The nanobody covers a face of β-strands and an adjoining loop on the fetuin-A-type cystatin domain of mouse alpha-2-HS-glycoprotein. This surface mixes valines and phenylalanines with a histidine and several charged side chains.

Target sequence: KLCPRCPLLTPFNDTNVVHTVNTALAAFNTQNNGTYFKLVEISRAQNVPLPVSTLVEFVIAATDCTAKEVTDPAKCNLLAEKQHGFCKANLMHNLGGEEVSVACKLF

Starting nanobody: QLQLQESGPGLVKPSETLSLTCTVSGGSVSIGYYLRSWIRQPPGKGLEWIGHIFYSGFPYYNPSLKNRVTISVDTSKNQFSLKLSSVTAADTAVYYCARFDLELMEEDSRGQGTLVTVSS

Predicted complex (target, then binder):
Amino acid sequence: KLCPRCPLLTPFNDTNVVHTVNTALAAFNTQNNGTYFKLVEISRAQNVPLPVSTLVEFVIAATDCTAKEVTDPAKCNLLAEKQHGFCKANLMHNLGGEEVSVACKLF
Amino acid sequence: QLQLQESGPGLVKPSETLSLTCTVSGGSVSIGYYLRSWIRQPPGKGLEWIGHIFYSGFPYYNPSLKNRVTISVDTSKNQFSLKLSSVTAADTAVYYCARFDLELMEEDSRGQGTLVTVSS
């Protein structure tokens, strides 16, 4: 379990961290038929060597786009007054490839 | 240890901008799991959330105030600030700065509060 007040474990620009956040957010947006969410910030990250995995916690916010209709994510604007979320995700490497899990609390 | 202290003028004229600063001591304003928050309590009423600001500088505002509120952070002074424009008597309240824990989804500390009166 990650410690909210502990020092950061893995730099947020780490290749595995960035990949994990992008993969998890894409999975969340694919499963969420409503508003398209974009990353606000990464809050915590840890590469785990055994089993090989990456744990991330990050903040997302609603945009002015819908998840099913977005064609250019760069044109979707974050909205300060709409839903935000705090997400935890894990990307594991196994014999079959990558498995991502993501759970977000919207507020 | 950790202390949050509000500062700013206690009297603001209608139509002007209310401006408050929260100074953080015994801890850092820049810890990413904590939101910097402003809340207020009008006389005889409950607490009203004004907004948060995330580590990145992106805000989360109460929809009822969004067009009038700006929250900002100054990491060099270990401070964060509230500006509320175009005030009326309805904005008279005790204003608190607070720290919100994203993991627990709850407030973990709050300042003593400062009364701001909007009056001619």
């Amino acid at each position: 379990k990650l410690c909210p007040r502990c020092p950061l474990l893995t730099p947020f620009n780490d290749t595995n961290v960035v990949h994990t956040v992008n993969t998890a957010l894409a999975a969340f947006n694919t499963q969420n038929n409503g508003t398209y969410f974009k990353l606000v910030e990464i809050s915590r990250a840890q590469n785990v060597p055994l089993p090989v995995s990456t744990l991330v916690e990050f903040v997302i916010a609603a945009t002015d786009c819908t998840a099913k209709e977005v064609t250019d994510p760069a044109k979707c604007n974050l909205l300060a007054e709409k839903q935000h979320g705090f997400c935890k995700a894990n990307l594991m490497h196994n014999l079959g490839g990558e498995e991502v899990s993501v759970a977000c609390k919207l507020f | 240890q950790l202390q949050l202290q509000e500062s700013g003028p206690g009297l603001v004229k209608p139509s002007e901008t209310l401006s408050l600063t929260c100074t953080v001591s015994g801890g850092s304003v820049s810890i990413g799991y904590y939101l910097r928050s402003w809340i207020r309590q009008p006389p005889g009423k409950g607490l009203e959330w004004i907004g948060h600001i995330f580590y990145s500088g992106f805000p989360y505002y109460n929809p009822s105030l969004k067009n009038r509120v700006t929250i900002s952070v100054d990491t060099s002074k270990n401070q964060f600030s509230l500006k509320l424009s175009s005030v009326t008597a309805a904005d008279t309240a005790v204003y608190y700065c607070a720290r919100f824990d994203l993991e627990l989804m709850e407030e973990d500390s709050r300042g003593q509060g400062t009364l701001v009166t909007v009056s001619s």

Numbering runs sequentially along each chain, without an antibody scheme. The target's strands supply V40, E41, S43, E57, V59, H84, F86, K88, K105 and F107, and its loop includes L78, E81 and K82. All structures and effects on binding here are computed predictions, not measurements. Each candidate is made from the running best, initially the starting nanobody, and compared with it.

## Candidate 1: Y55A+F58L+Y60K

Three aromatic residues in the binder's CDR2 are replaced. Y55 makes a backbone hydrogen bond to target E41, and F58 rests against target V40, L78, L79, A80 and H84. Y60 lies on target H84 and F107, hydrogen bonding to the latter's backbone.

Computed binding goes up slightly, and this becomes the running best. L58 keeps only target V40, while A55 and K60 merely graze the surface. Binder E103 trades its salt bridge with target K88 for one with R44 and settles against E57 and F86, which may offset the lost packing.

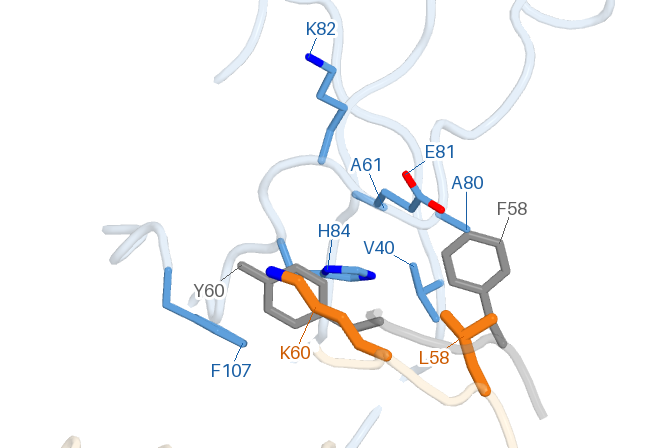
F58L and Y60K, with old side chains in gray and new ones in orange, beside target residues in blue, including V40, H84 and F107. Each close-up shows one of several predicted models, with close polar atoms joined by dashes; the description keeps to bonds found in a majority of the models.

## Candidate 2: Y33R+E103R+L104D

In CDR1, Y33 lies against target R44 and F86. In CDR3, E103 pairs with target R44 and touches E57, F86 and K88, while L104 brushes target R5.

The candidate is predicted to bind worse and is set aside. R103 forms a salt bridge with target E57 but approaches the positive R44 and K88, and R33 and D104 make only faint contact. Lost aromatic packing and charge repulsion are both plausible costs.

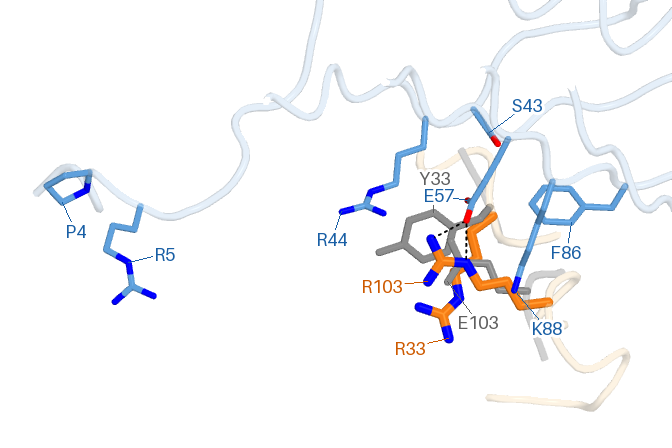
E103R and Y33R near target S43, R44, E57, F86 and K88.

## Candidate 3: Y33R+L58F+E103S

The binder again gives up the Y33 ring on target R44 and F86, and the E103 salt bridge to R44. L58, which touches target V40, returns to phenylalanine.

Computed binding goes down sharply, and the changes are dropped. The nanobody cannot be placed reliably, so no contacts explain the result. Y33R is shared with the previous candidate and is a suspect, though it is not isolated.

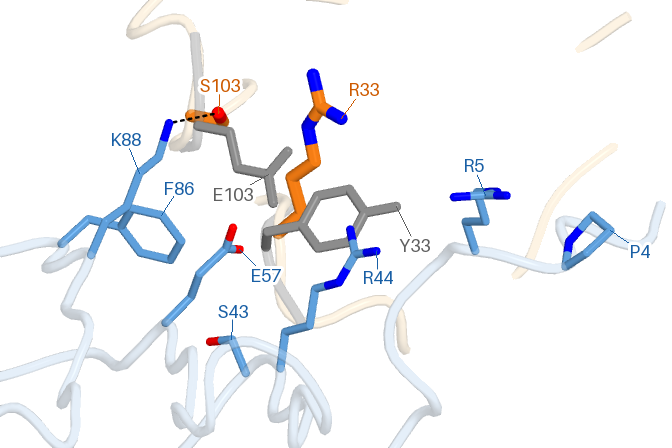
E103S and Y33R with target R44, E57, F86 and K88.

## Candidate 4: Y33G+F54L

Two binder rings are exchanged for smaller residues: Y33, against target R44 and F86, and F54 of CDR2, against target V59, H84 and F107.

This is expected to be a stronger binder, and it becomes the running best. G33 makes a backbone hydrogen bond to target E41, L54 retains target V59, and binder L58 now reaches target A80 and H84. Less bulk may let the loops sit closer to the strands, although neither change can take the credit alone.

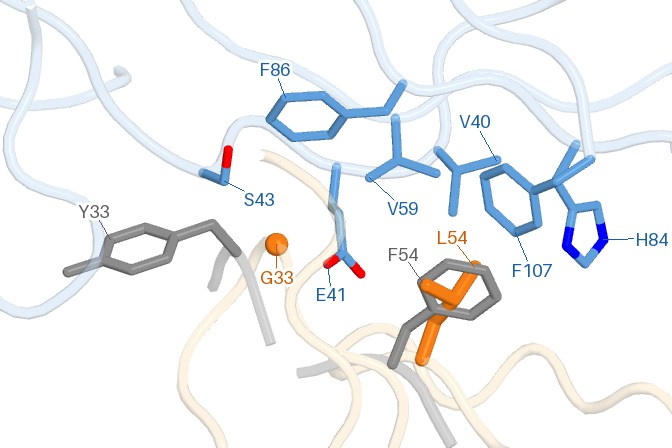
F54L and Y33G beside target E41, V59, H84, F86 and F107.

## Candidate 5: A55H+K60M

Both changes fall in CDR2. A55 has a backbone hydrogen bond to target E41, and K60 skims target A80, E81, K82, H84 and F107.

The pair is expected to hurt greatly and is not kept. No dependable arrangement of the complex emerges. Histidine might crowd the strand at target E41, or methionine might suit its partly polar surroundings poorly, but both ideas are conjecture.

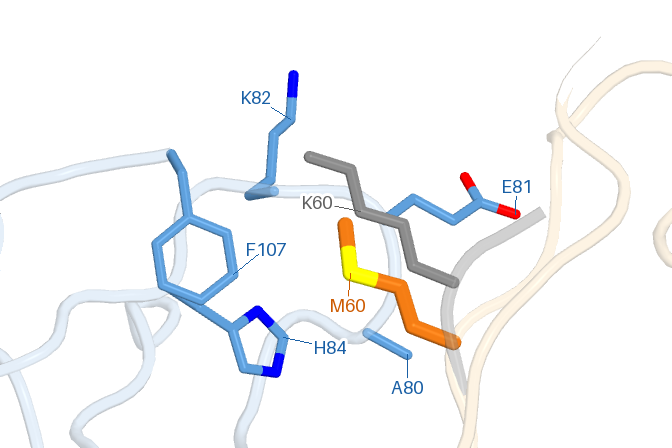
K60M near target A80, E81, K82, H84 and F107.

## Candidate 6: L54W+K60W+R99W

Tryptophan replaces binder L54, which touches target V59, and K60, which lies loosely by the target loop. It also replaces R99 of CDR3, which has no lasting target contact.

Predicted binding is far worse, so candidate 4 remains the running best. With no trustworthy model of the complex, crowding by the large rings is only a reasonable guess.

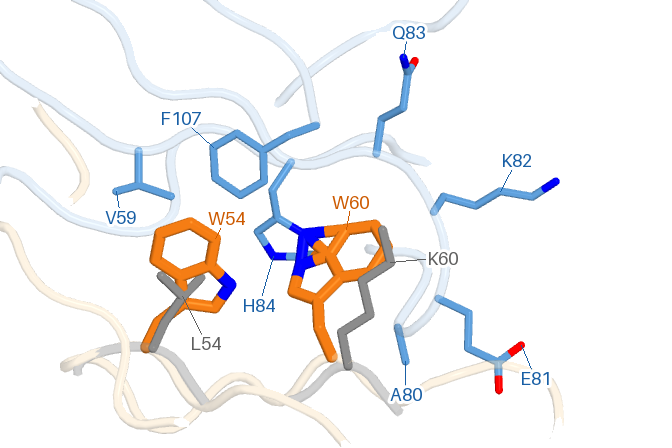
K60W and L54W with target V59, E81, H84 and F107.

## Candidate 7: L35I+R36W+L104E

L35 in CDR1 leans on target F107. Neither binder R36 nor L104 engages the target consistently.

Computed binding is about the same, and the changes are left behind. I35 still meets target F107, while W36 and E104 stay out of the interface. A conservative swap at the only contacting position probably explains the tolerance.

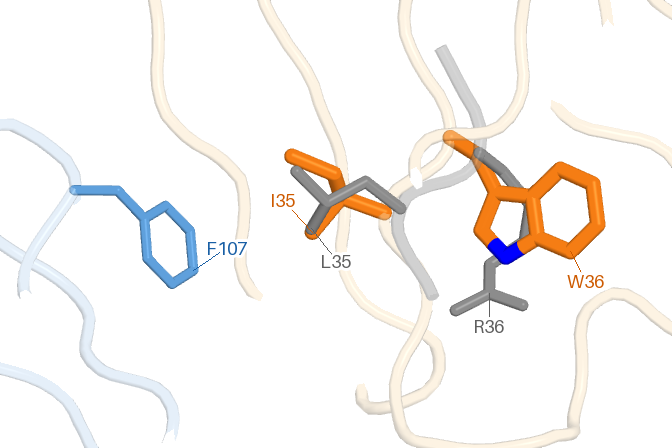
L35I and R36W shown with target F107.

## Candidate 8: G33E+K60R

Binder G33 hydrogen bonds through the backbone to target E41, while K60 only brushes the target loop, H84 and F107.

The result is expected to be a much weaker binder and is discarded. R60 gains hydrogen bonds to target H84 and the backbones of K82 and F107. However, E33 lands on target F86 near the like-charged E57, and binder positions 33 and 55 both lose their bonds to target E41. Repulsion and those losses may outweigh what arginine adds.

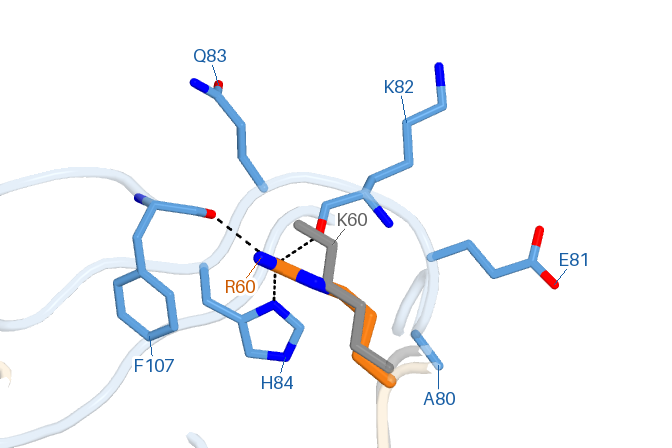
K60R among target A80, E81, K82, H84 and F107.

## Candidate 9: K60D+E103D

Aspartate replaces the lightly engaged binder K60 and also E103. In the running best, E103 touches target F86 and forms a salt bridge with K88, close to the negative E57.

Predicted binding hardly moves, and the running best stands. D103 preserves both the salt bridge and the nearness to target E57, while D60 grazes target E81 and H84. A positive charge at binder position 60 therefore seems dispensable.

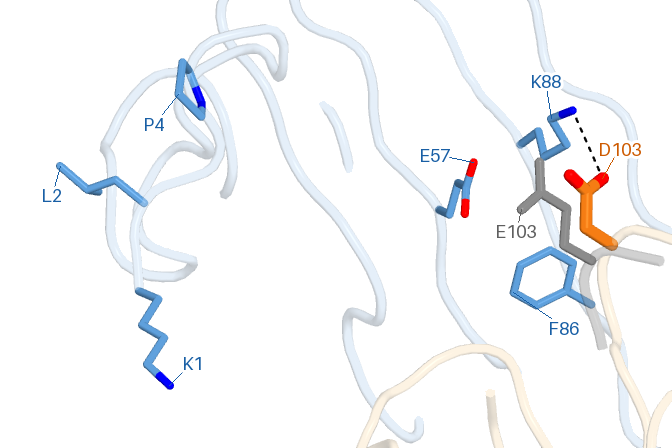
E103D beside target E57, F86 and K88.

## Candidate 10: D101E+E103H

Within CDR3, D101 has no regular partner on the target, whereas E103 pairs with target K88 next to F86 and E57.

The changes are expected neither to help nor to hurt, and are not retained. E101 gains a salt bridge to target R5, and H103 hydrogen bonds to target E57. Meanwhile binder A55 and S56 lose their backbone bonds to target E41, so gains and losses may cancel.

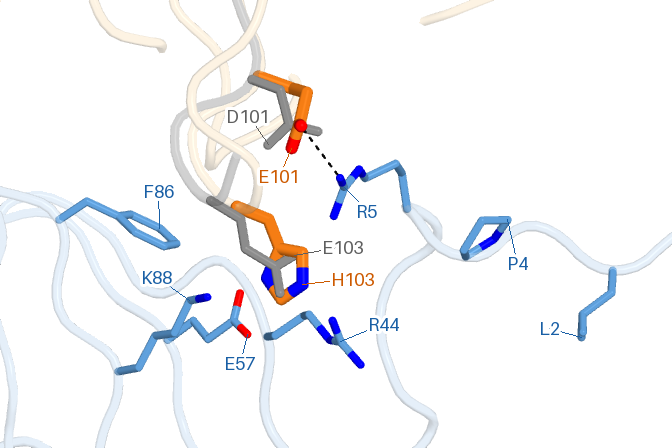
E103H and D101E near target R5, E57, F86 and K88.

## Candidate 11: L35I+A55P+E103R

Each CDR receives a change. Beforehand, L35 touches target F107, A55 has its backbone bond to target E41, and E103 pairs with target K88.

Computed binding stays roughly level, leaving candidate 4 in place. I35 has little contact with target F107, P55 rests on target E41 without the hydrogen bond, and R103 forms a salt bridge with target E57. Lying between opposite target charges, position 103 can apparently find a partner with either sign.

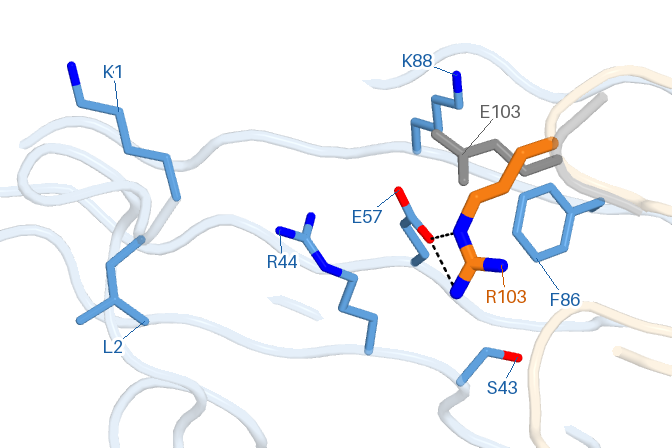
E103R with target R44, E57, F86 and K88.

## Candidate 12: Y34T+R99Y

Neither Y34 in CDR1 nor R99 in CDR3 makes persistent contact with the target.

This candidate is predicted to bind about as well as the running best and is not adopted. T34 meets target R5, as do binder L2 and I31, while Y99 remains unengaged. As in candidate 10, contact with R5 comes with a lost bond from binder A55 to target E41, and seems to bring no net benefit.

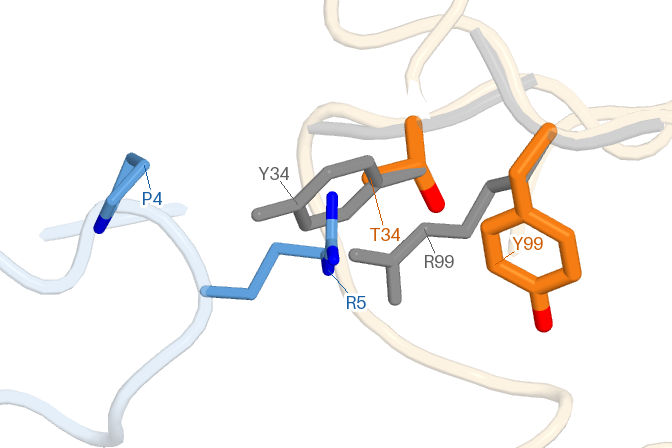
Y34T and R99Y shown with target P4 and R5.

## Candidate 13: Y34I+H52L+E103W

Binder Y34 has no stable target contact, H52 in CDR2 just reaches target H84, and E103 sits against target F86 and K88.

A steep fall in computed binding rules out this set. The complex is too uncertain to show a cause. Tryptophan may be too bulky and nonpolar between target E57 and K88, but the other changes could also be responsible.

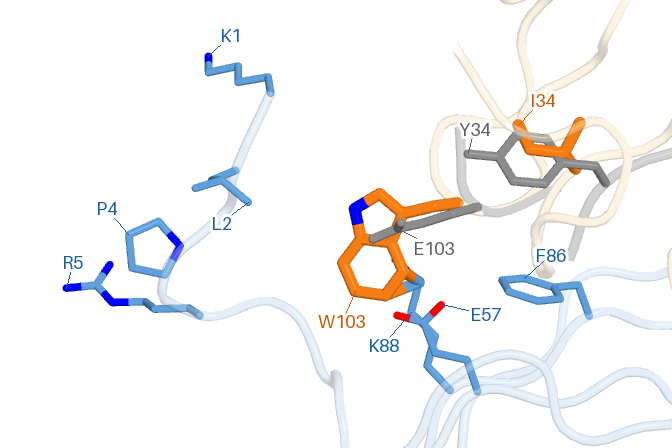
E103W and Y34I with target R5, E57, F86 and K88.

## Candidate 14: L35Y+E103N

Binder L35 contacts target F107. E103 lies on target F86, drawn toward K88 but close to the like charge of E57.

The candidate is predicted to bind far better and becomes the running best. Y35 lies against both target H84 and F107 and hydrogen bonds to H84. N103 keeps target F86 and hydrogen bonds to K88, and binder L102 gains target V59.

Tyrosine plausibly suits its site by offering both a ring and a hydroxyl, while a neutral amide can engage K88 without repelling E57. The changes arrive together, so their separate shares are unknown.

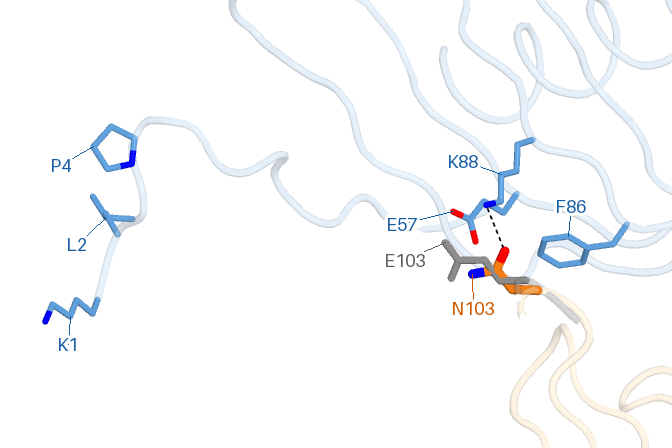
E103N beside target E57, F86 and K88.

## Candidate 15: Y61R+L102F

Y61 in CDR2 lightly touches target E81. L102 in CDR3 nestles against the hydrophobic patch of target V59, F86 and F107.

Computed binding goes down, and candidate 14 is retained. R61 gains a salt bridge to target E81, and F102 meets the same patch as leucine, but binder A55 and S56 lose their hydrogen bonds to target E41. The new ion pair or the larger ring may shift CDR2 away from that strand.

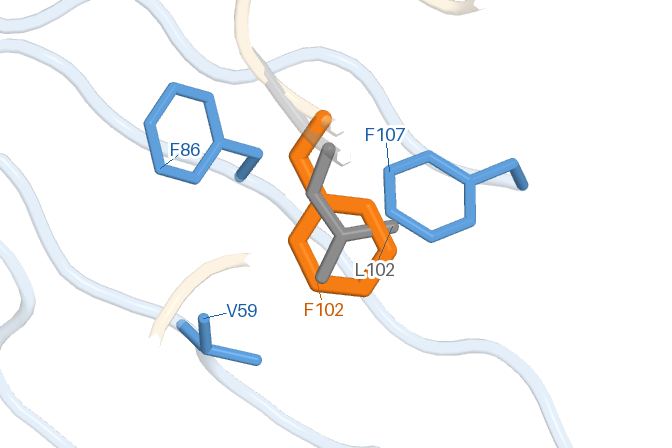
L102F against target V59, F86 and F107.

## Candidate 16: Y35L+K60Y+N103E

Three binder positions revert to their starting residues. Y35 engages target H84 and F107, N103 engages target F86 and K88, and K60 skims target E81, K82 and F107.

The combination is expected to be a far weaker binder and is not kept. It has no reliable placement, although it differs from candidate 4 only by K60Y. Since the starting nanobody accommodates Y60, the fit of that ring appears to depend on the rest of the interface.

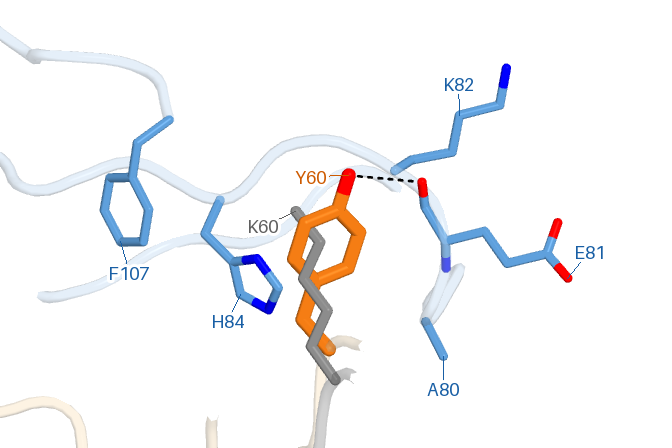
K60Y near target A80, E81, K82, H84 and F107.

## The resulting design

The best design overall is candidate 14, which carries Y33G+L35Y+F54L+Y55A+F58L+Y60K+E103N. It is predicted to bind far better than the start, and its interface is modelled with confidence.

Final nanobody: QLQLQESGPGLVKPSETLSLTCTVSGGSVSIGGYYRSWIRQPPGKGLEWIGHILASGLPKYNPSLKNRVTISVDTSKNQFSLKLSSVTAADTAVYYCARFDLNLMEEDSRGQGTLVTVSS

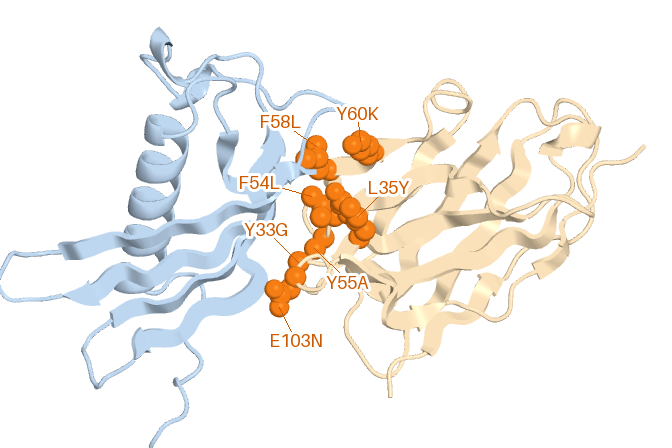
The whole final complex, with the target in pale blue, the binder in pale orange and side chains that differ from the start as orange spheres.

The predictions favor medium-sized nonpolar side chains over the target's hydrophobic surface: binder L54 on V59, L58 on V40 and H84, L102 on V59, F86 and F107, and M105 on F107. Small residues, binder G33, A55 and S56, supply hydrogen bonds to target E41. The favored design also combines a tyrosine at position 35, against target H84 and F107, with a neutral, polar asparagine at 103, beside target F86 and K88.

The warnings are less certain because the changes come in groups. Predicted binding is poorer in candidates with a long charged residue at binder position 33, with methionine, arginine or an aromatic ring replacing K60, or with larger rings at 54, 102 or 103. Added salt bridges to target R5 or E81 bring no computed gain in these candidates, where hydrogen bonds to E41 are lost as they form.